# An antibody Fv against ParE

The starting design was an antibody Fv modelled against ParE, a plasmid stabilization system protein from Mucilaginibacter.

Target: MAEKVPHKIIYTQRSLANIRAIRSYLLYKFTQKEVDNLYRLINEFESVVAVFPQLYPLITGSKKVRRAVLSKQLSVFYTFSKDALRIAAILDNRMDNAKWPR

Starting design: VH: EVQLVQSGAEVKKPGSSVKVSCKASGGTSKNYVVSWVRQAPGQGLEWMGGIYPPLGVTNYAQKFQGRVTITADESTSTAYMELSSLRSEDTAVYYCARIPLSEYGPYISSWGQGTLVTVSS VL: NFMLTQPHSVSESPGKTVTISCTRSSGSIDDSDVYWYQQRPGSAPTTVIYRDTYRPSGVPDRFSGSIDSSSNSASLTISGLKTEDEADYYCQSYGDEEWNEVFGGGTKLTVL

Backbone model:
Amino acid sequence: MAEKVPHKIIYTQRSLANIRAIRSYLLYKFTQKEVDNLYRLINEFESVVAVFPQLYPLITGSKKVRRAVLSKQLSVFYTFSKDALRIAAILDNRMDNAKWPR
Amino acid sequence: EVQLVQSGAEVKKPGSSVKVSCKASGGTSKNYVVSWVRQAPGQGLEWMGGIYPPLGVTNYAQKFQGRVTITADESTSTAYMELSSLRSEDTAVYYCARIPLSEYGPYISSWGQGTLVTVSS
Amino acid sequence: NFMLTQPHSVSESPGKTVTISCTRSSGSIDDSDVYWYQQRPGSAPTTVIYRDTYRPSGVPDRFSGSIDSSSNSASLTISGLKTEDEADYYCQSYGDEEWNEVFGGGTKLTVL
């Protein structure tokens, strides 16, 4: 049965907080152009993984958490099931050394 | 309906490289993956790697890691596959394949006509 | 990752039904969707089944796909065989750990 494609995208509280912090950082250090690019990368990421969640690899030592490197700075961590794709964290390497989800 | 047209057949010497192009026409969607699959004479299909052009994301089959480079130019709707350090075992027909990202899920909707690469000593 | 094993060849008479198996070596066949491709001699492959059981537009309904979790396998079934169905058939799944398109070894279908 071919239901639940595209996968429903679900942001965790952590990932939403990550987006807000990255947006604030980019506006402080840079311009709206960098924020626009953040949202463009996230939108393109959502578009591909909703249909093709296997695109990005599992992180080392995990059987379920995948890391999408969207740019030199930006990584998205997610898991998926048949019904949904859960975005666990979004990290920018120019900010704090945030702990990767497992 | 998207049509994929590949560059022409090539004859190469061992140790050289080949770059095959794959141009898409007739499509309206920009959200797709390009996959490269080869087939040696009398053999089955073998995946080499692929690219998601909007983000430039690539992945390569372990067998070809270090020898294959896949790129895309969205402005010309063209994907490229370059295989280096060619050997006789690389003689094959090389196909590009397009996977639109739609409600139907990721399946190959179009194949290129194939490019024969012959590696002879 | 895993391998997909297909019989090397199968044959059957026109009008009859043939089933081509695709057995997964490790992990569950249910972990990823299964795709089927038809390749006639001298031609590029075409998709006949996607996501286990679905047919692209233009593929006759005599082509069907199924999953058998107990044997860890997928199957392509072609009923009402026609001489034009003579081709090589490949199954394919996506790899577990990263993007990888795992193809079966292929099955030559002869329609006698």

Numbering runs sequentially along each chain, with HC and LC marking the binder's heavy and light chains. All structures and binding effects were computed, and would take experiments to confirm.

HC Val33, Leu101 and Pro106 and LC Tyr94 and Trp99 gathered around target Phe52. CDR-H2 lay against target Glu44, Val48, Leu55 and Tyr56, CDR-L3 hydrogen-bonded through its backbone to target Gln54, Leu58 and Arg66, and CDR-L2 met ParE's N-terminus.

## CDR-H2 and the target's N-terminus

The first mutant paired HC Leu55Asn with LC Tyr54Lys. The leucine had rested on target Glu44, and the tyrosine had hydrogen-bonded to the backbone of target Ala2. Predicted affinity fell. In a shifted pose, the asparagine only grazed target Tyr56, the lysine found no partner, and CDR-L3 lost its bonds to target Leu58 and Arg66, which may explain the drop.

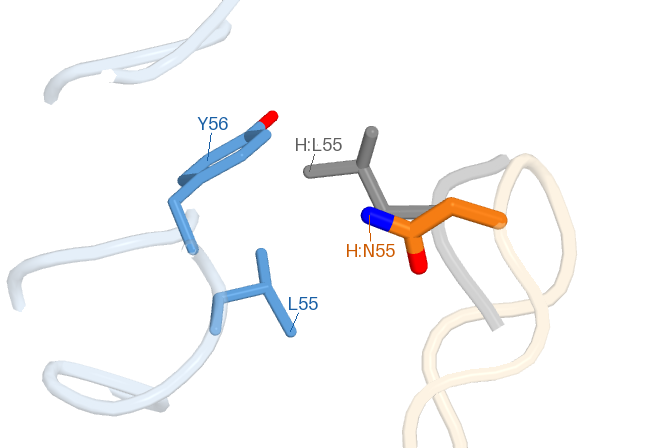
HC Leu55Asn beside target Leu55 and Tyr56, with the old side chain gray, the new one orange and target residues blue. Only one of the repeated predictions is pictured each time, with dashes for its possible hydrogen bonds; only those that persist from model to model count as bonds in the text.

HC Leu55Asn/LC Tyr54Asn/LC Glu97Asp changed the same positions plus a glutamate whose backbone had paired with target Leu58. This mutant was predicted to bind far worse. No reliable pose emerged to show why.

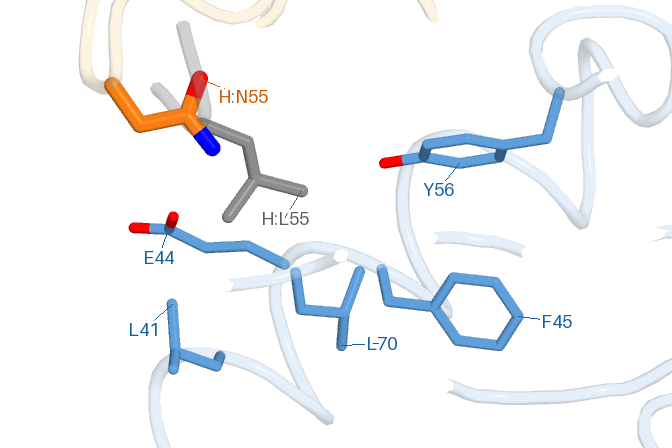
HC Leu55Asn, overlaid on the earlier pose, with target Leu41, Glu44, Phe45, Tyr56 and Leu70.

LC Asp52Asn/Tyr54Lys replaced an aspartate without lasting contacts and the tyrosine on target Ala2. Predicted affinity rose sharply, making this the baseline. LC Lys54 formed a salt bridge with target Glu3, while LC Asn52 stayed free. Adding positive charge and removing negative charge probably both suited that glutamate, though neither mutation was tested alone.

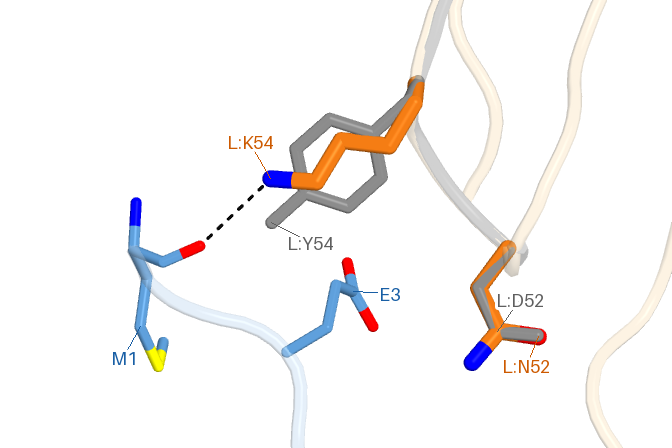
LC Tyr54Lys/Asp52Asn with target Met1 and Glu3.

In HC Glu103Gly/LC Arg51Tyr/LC Glu98Asp, the first two original residues had touched target Val5, the glutamate only lightly, and the third had brushed target Gln54 and Arg66. The combination was expected to reduce affinity. LC Tyr51 and Asp33 engaged target Lys4, and LC Asp98 formed a salt bridge with target Arg66. Losing the Val5 contacts, or loosening CDR-H3 with glycine, may have outweighed these gains.

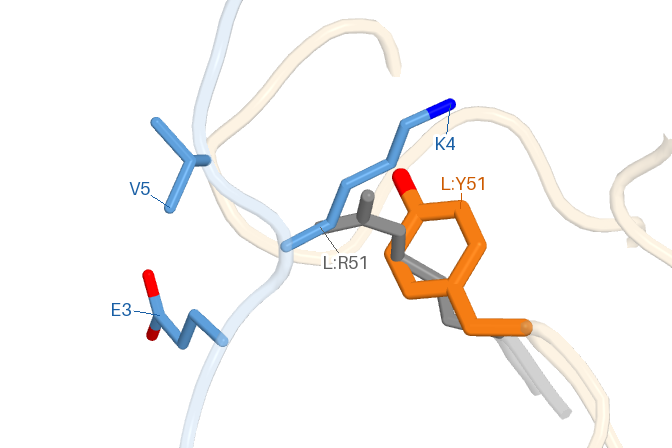
LC Arg51Tyr with target Glu3, Lys4 and Val5.

HC Ser109Asp/LC Lys54Tyr altered a noncontacting serine and reverted the lysine paired with target Glu3. Predicted affinity fell steeply. The pose moved, and neither new residue held the target. The lost salt bridge was a likely cause, although the added acid could have contributed.

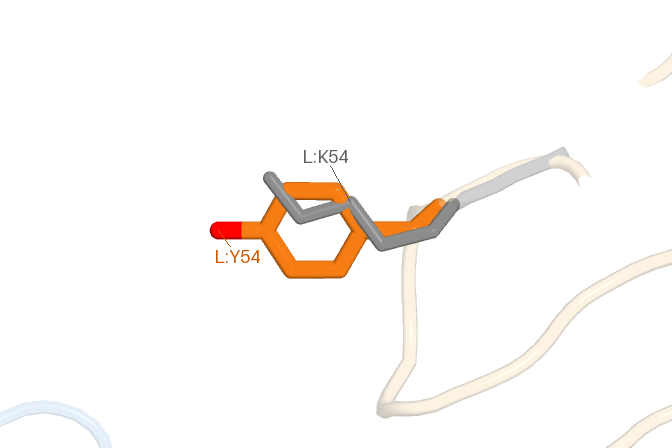
LC Lys54Tyr, with no target residue near enough to draw.

## Around target Phe52

LC Lys54Gln/Tyr94Trp exchanged that same lysine and a tyrosine lying against target Phe52. The mutant was predicted to bind much worse, and could not be placed with confidence. Glutamine cannot form a salt bridge and tryptophan may have crowded Phe52, but both explanations remained conjecture.

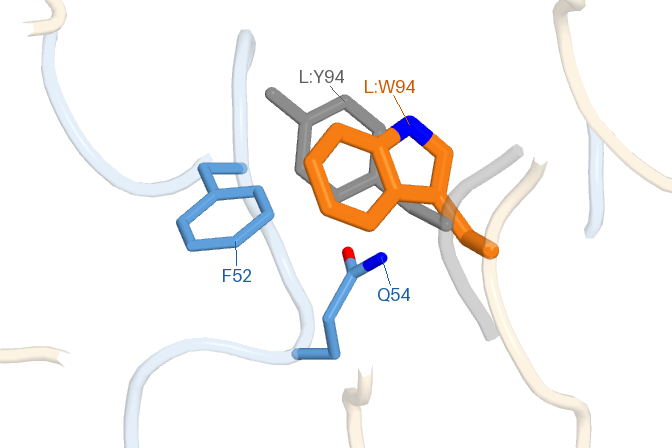
LC Tyr94Trp, overlaid on the earlier pose, with target Phe52 and Gln54.

HC Leu101Trp/LC Glu97Ser replaced a leucine then resting on target Val48 and a glutamate skimming target Arg66. It was expected to reduce affinity greatly. The tryptophan reached target Val48 and Val51, and the serine's backbone bonded to target Leu58, so the contacts did not explain the loss.

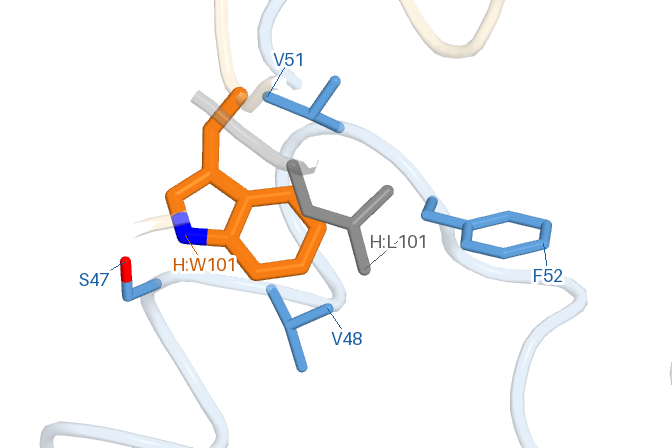
HC Leu101Trp with target Ser47, Val48, Val51 and Phe52.

LC Asp33Asn/Arg51Phe removed an acid close to the like-charged target Glu3, along with the arginine on target Val5. Predicted affinity fell far below the baseline. The binder shifted: LC Asn33 grazed target Lys4 and Phe52, and LC Phe51 settled on Phe52 as LC Tyr94 left it. The new ring may have disrupted a better arrangement.

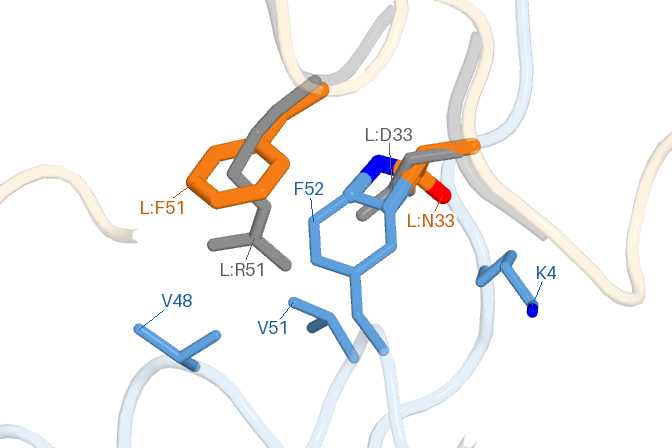
LC Arg51Phe/Asp33Asn with target Lys4, Val48, Val51 and Phe52.

## Target Tyr56 and the neighboring hydrophobic patch

HC Leu55Asp/LC Asp31Ser changed a leucine that now only brushed target Tyr56 and Leu70, and an aspartate with no stable partner. The mutant was predicted to bind better and became the baseline. In an adjusted pose, HC Asp55 lay against target Tyr56 and hydrogen-bonded to it, LC Asp30 reached target Met1, and LC Glu97 formed a salt bridge with target Arg66. Carboxylates are good acceptors for a tyrosine hydroxyl, which plausibly accounted for part of the gain.

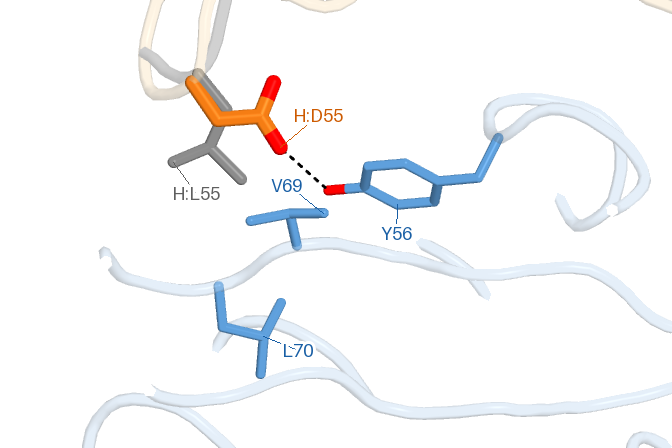
HC Leu55Asp with target Tyr56, Val69 and Leu70.

LC Asn52Ile/Trp99Phe swapped a free asparagine and the tryptophan spanning target Phe52 and Leu55. Predicted affinity fell heavily. There was no dependable pose, but a smaller ring might have failed to cover both residues.

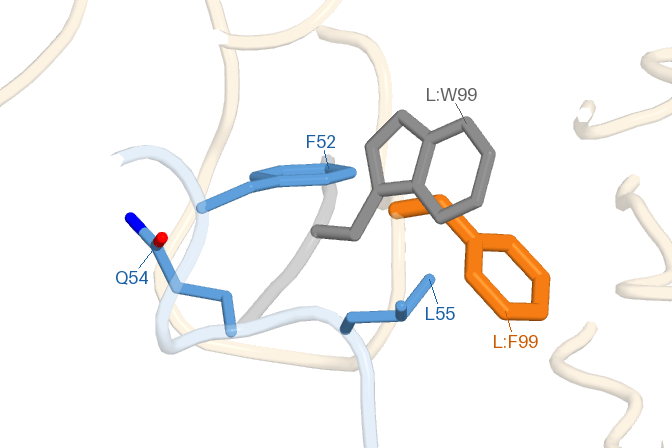
LC Trp99Phe with target Phe52, Gln54 and Leu55.

Before HC Leu101Tyr/HC Ser102Asp/LC Tyr94Trp, the leucine had nestled among target Val48, Val51 and Phe52, the serine had grazed Val51, and the tyrosine had met Phe52. The mutant was predicted to bind far worse, and its placement was uncertain. Larger rings and a new charge may have fitted this nonpolar patch poorly.

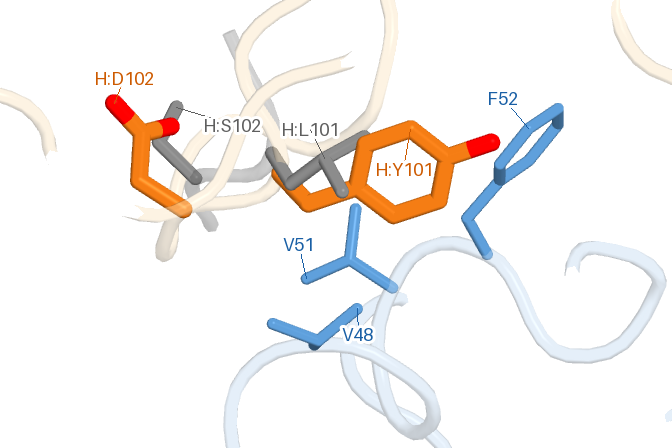
HC Leu101Tyr/Ser102Asp, overlaid on the earlier pose, with target Val48, Val51 and Phe52.

HC Val57Asn/HC Asn59Asp/LC Asp30Thr replaced a valine covering target Leu55 and Tyr56, an asparagine bonded to the backbone of target Leu55, and the aspartate on target Met1. The set was expected to reduce affinity substantially. HC Asn57 took over the backbone bond and still touched Tyr56, but the other mutated positions lost contact, and HC Leu101 left target Phe52. Weaker nonpolar packing was a possible cause.

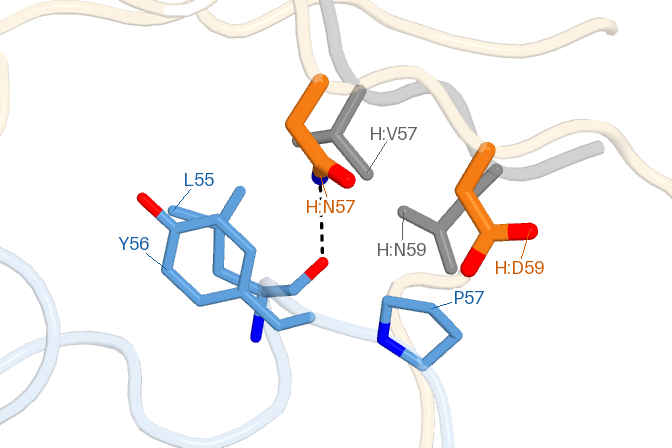
HC Val57Asn/Asn59Asp with target Leu55, Tyr56 and Pro57.

## The heavy chain along the target helix

HC Gly105Thr/Pro106Val altered a glycine lightly touching target Val5 and Val51 and a proline against target Phe52. Predicted affinity was essentially unchanged, and the baseline was kept. The valine covered target Val51 and Phe52, while the threonine made no lasting contact. A new bond from LC Arg51 to target Lys4 perhaps offset lost contacts with target Met1 and Arg66.

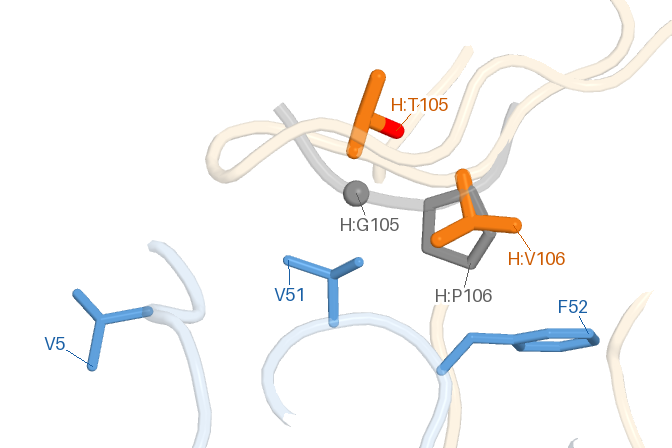
HC Pro106Val/Gly105Thr with target Val5, Val51 and Phe52.

HC Leu101Phe/LC Ser31Met replaced the leucine on target Val48, Val51 and Phe52 and a serine without a partner. This mutant was predicted to bind much worse. The phenylalanine kept Val48 and Phe52 but missed Val51, and the methionine stayed unengaged. A flat ring may have matched the surface less well than branched leucine.

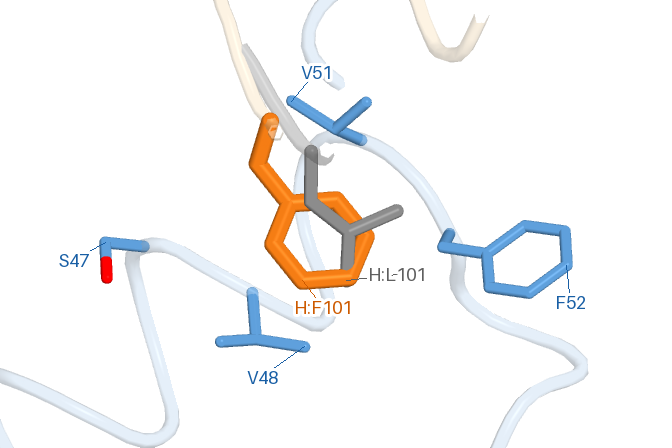
HC Leu101Phe with target Ser47, Val48, Val51 and Phe52.

HC Leu101Trp/LC Tyr94Ile changed that leucine and the tyrosine on target Phe52. Predicted affinity fell. The tryptophan retained leucine's partners, but the isoleucine only skimmed target Phe52 and Gln54, and HC Val33 replaced HC Pro106 against Phe52. Packing around that ring had probably suffered.

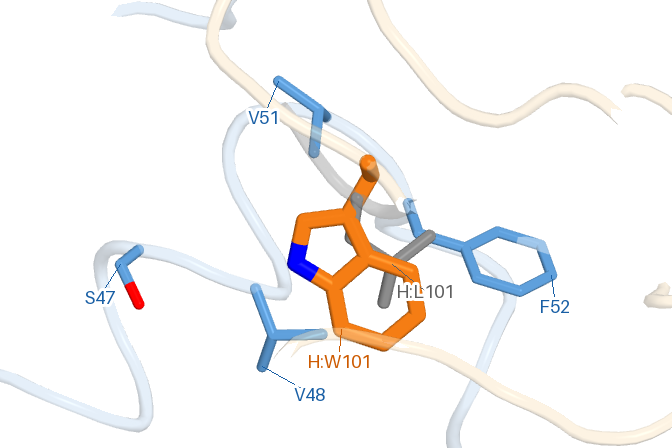
HC Leu101Trp beside target Ser47, Val48, Val51 and Phe52.

HC Asn31Leu/LC Ser32Gln/LC Asn100Ile replaced an asparagine that had hydrogen-bonded to target Ser47 and touched Val48, plus two LC residues without steady contacts. It was expected to enhance affinity and was carried forward. HC Leu31 lay across target Glu44 and Val48, LC Gln32 brushed target Lys4 and Gln54, and LC Ile100 remained free. LC Arg51 gained a bond to the backbone of target Lys4, while HC Asn59 lost its bond to target Leu55. Added nonpolar contact with the helix may have helped, though no mutation was isolated.

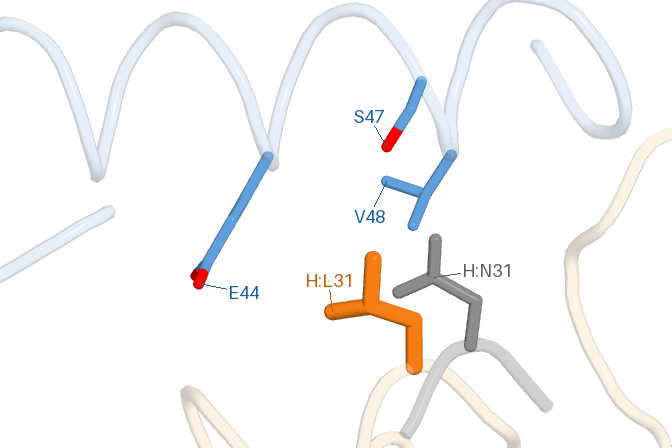
HC Asn31Leu with target Glu44, Ser47 and Val48.

## The whole interface

The best design carried HC Asn31Leu/Leu55Asp and LC Asp31Ser/Ser32Gln/Asp52Asn/Tyr54Lys/Asn100Ile. It was predicted to bind far better than the start, with a confidently modelled interface.

Final design: VH: EVQLVQSGAEVKKPGSSVKVSCKASGGTSKLYVVSWVRQAPGQGLEWMGGIYPPDGVTNYAQKFQGRVTITADESTSTAYMELSSLRSEDTAVYYCARIPLSEYGPYISSWGQGTLVTVSS VL: NFMLTQPHSVSESPGKTVTISCTRSSGSIDSQDVYWYQQRPGSAPTTVIYRNTKRPSGVPDRFSGSIDSSSNSASLTISGLKTEDEADYYCQSYGDEEWIEVFGGGTKLTVL

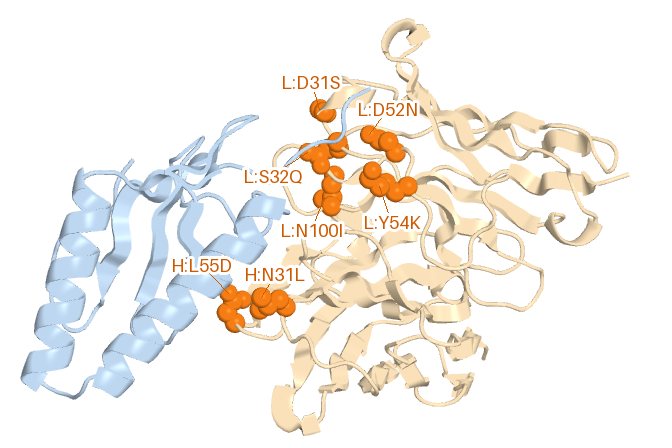
The final complex, with ParE pale blue, the binder pale orange and side chains that differ from the start as orange spheres.

The predictions favored a nonpolar core over target Val48, Phe52 and Leu55, built from aliphatic HC Leu31, Val57 and Leu101 and aromatic HC Tyr52, LC Tyr94 and LC Trp99. Around it they favored matched polar partners: lysine at LC 54 for target Glu3, aspartate at HC 55 for target Tyr56, and glutamate at LC 97 for target Arg66.

They disfavored mutants that put an aromatic ring at HC 101 or LC 51, made HC 57 polar, or replaced LC Lys54, Tyr94 or Trp99. Because mutations always came in groups, these preferences for individual positions remained inferences.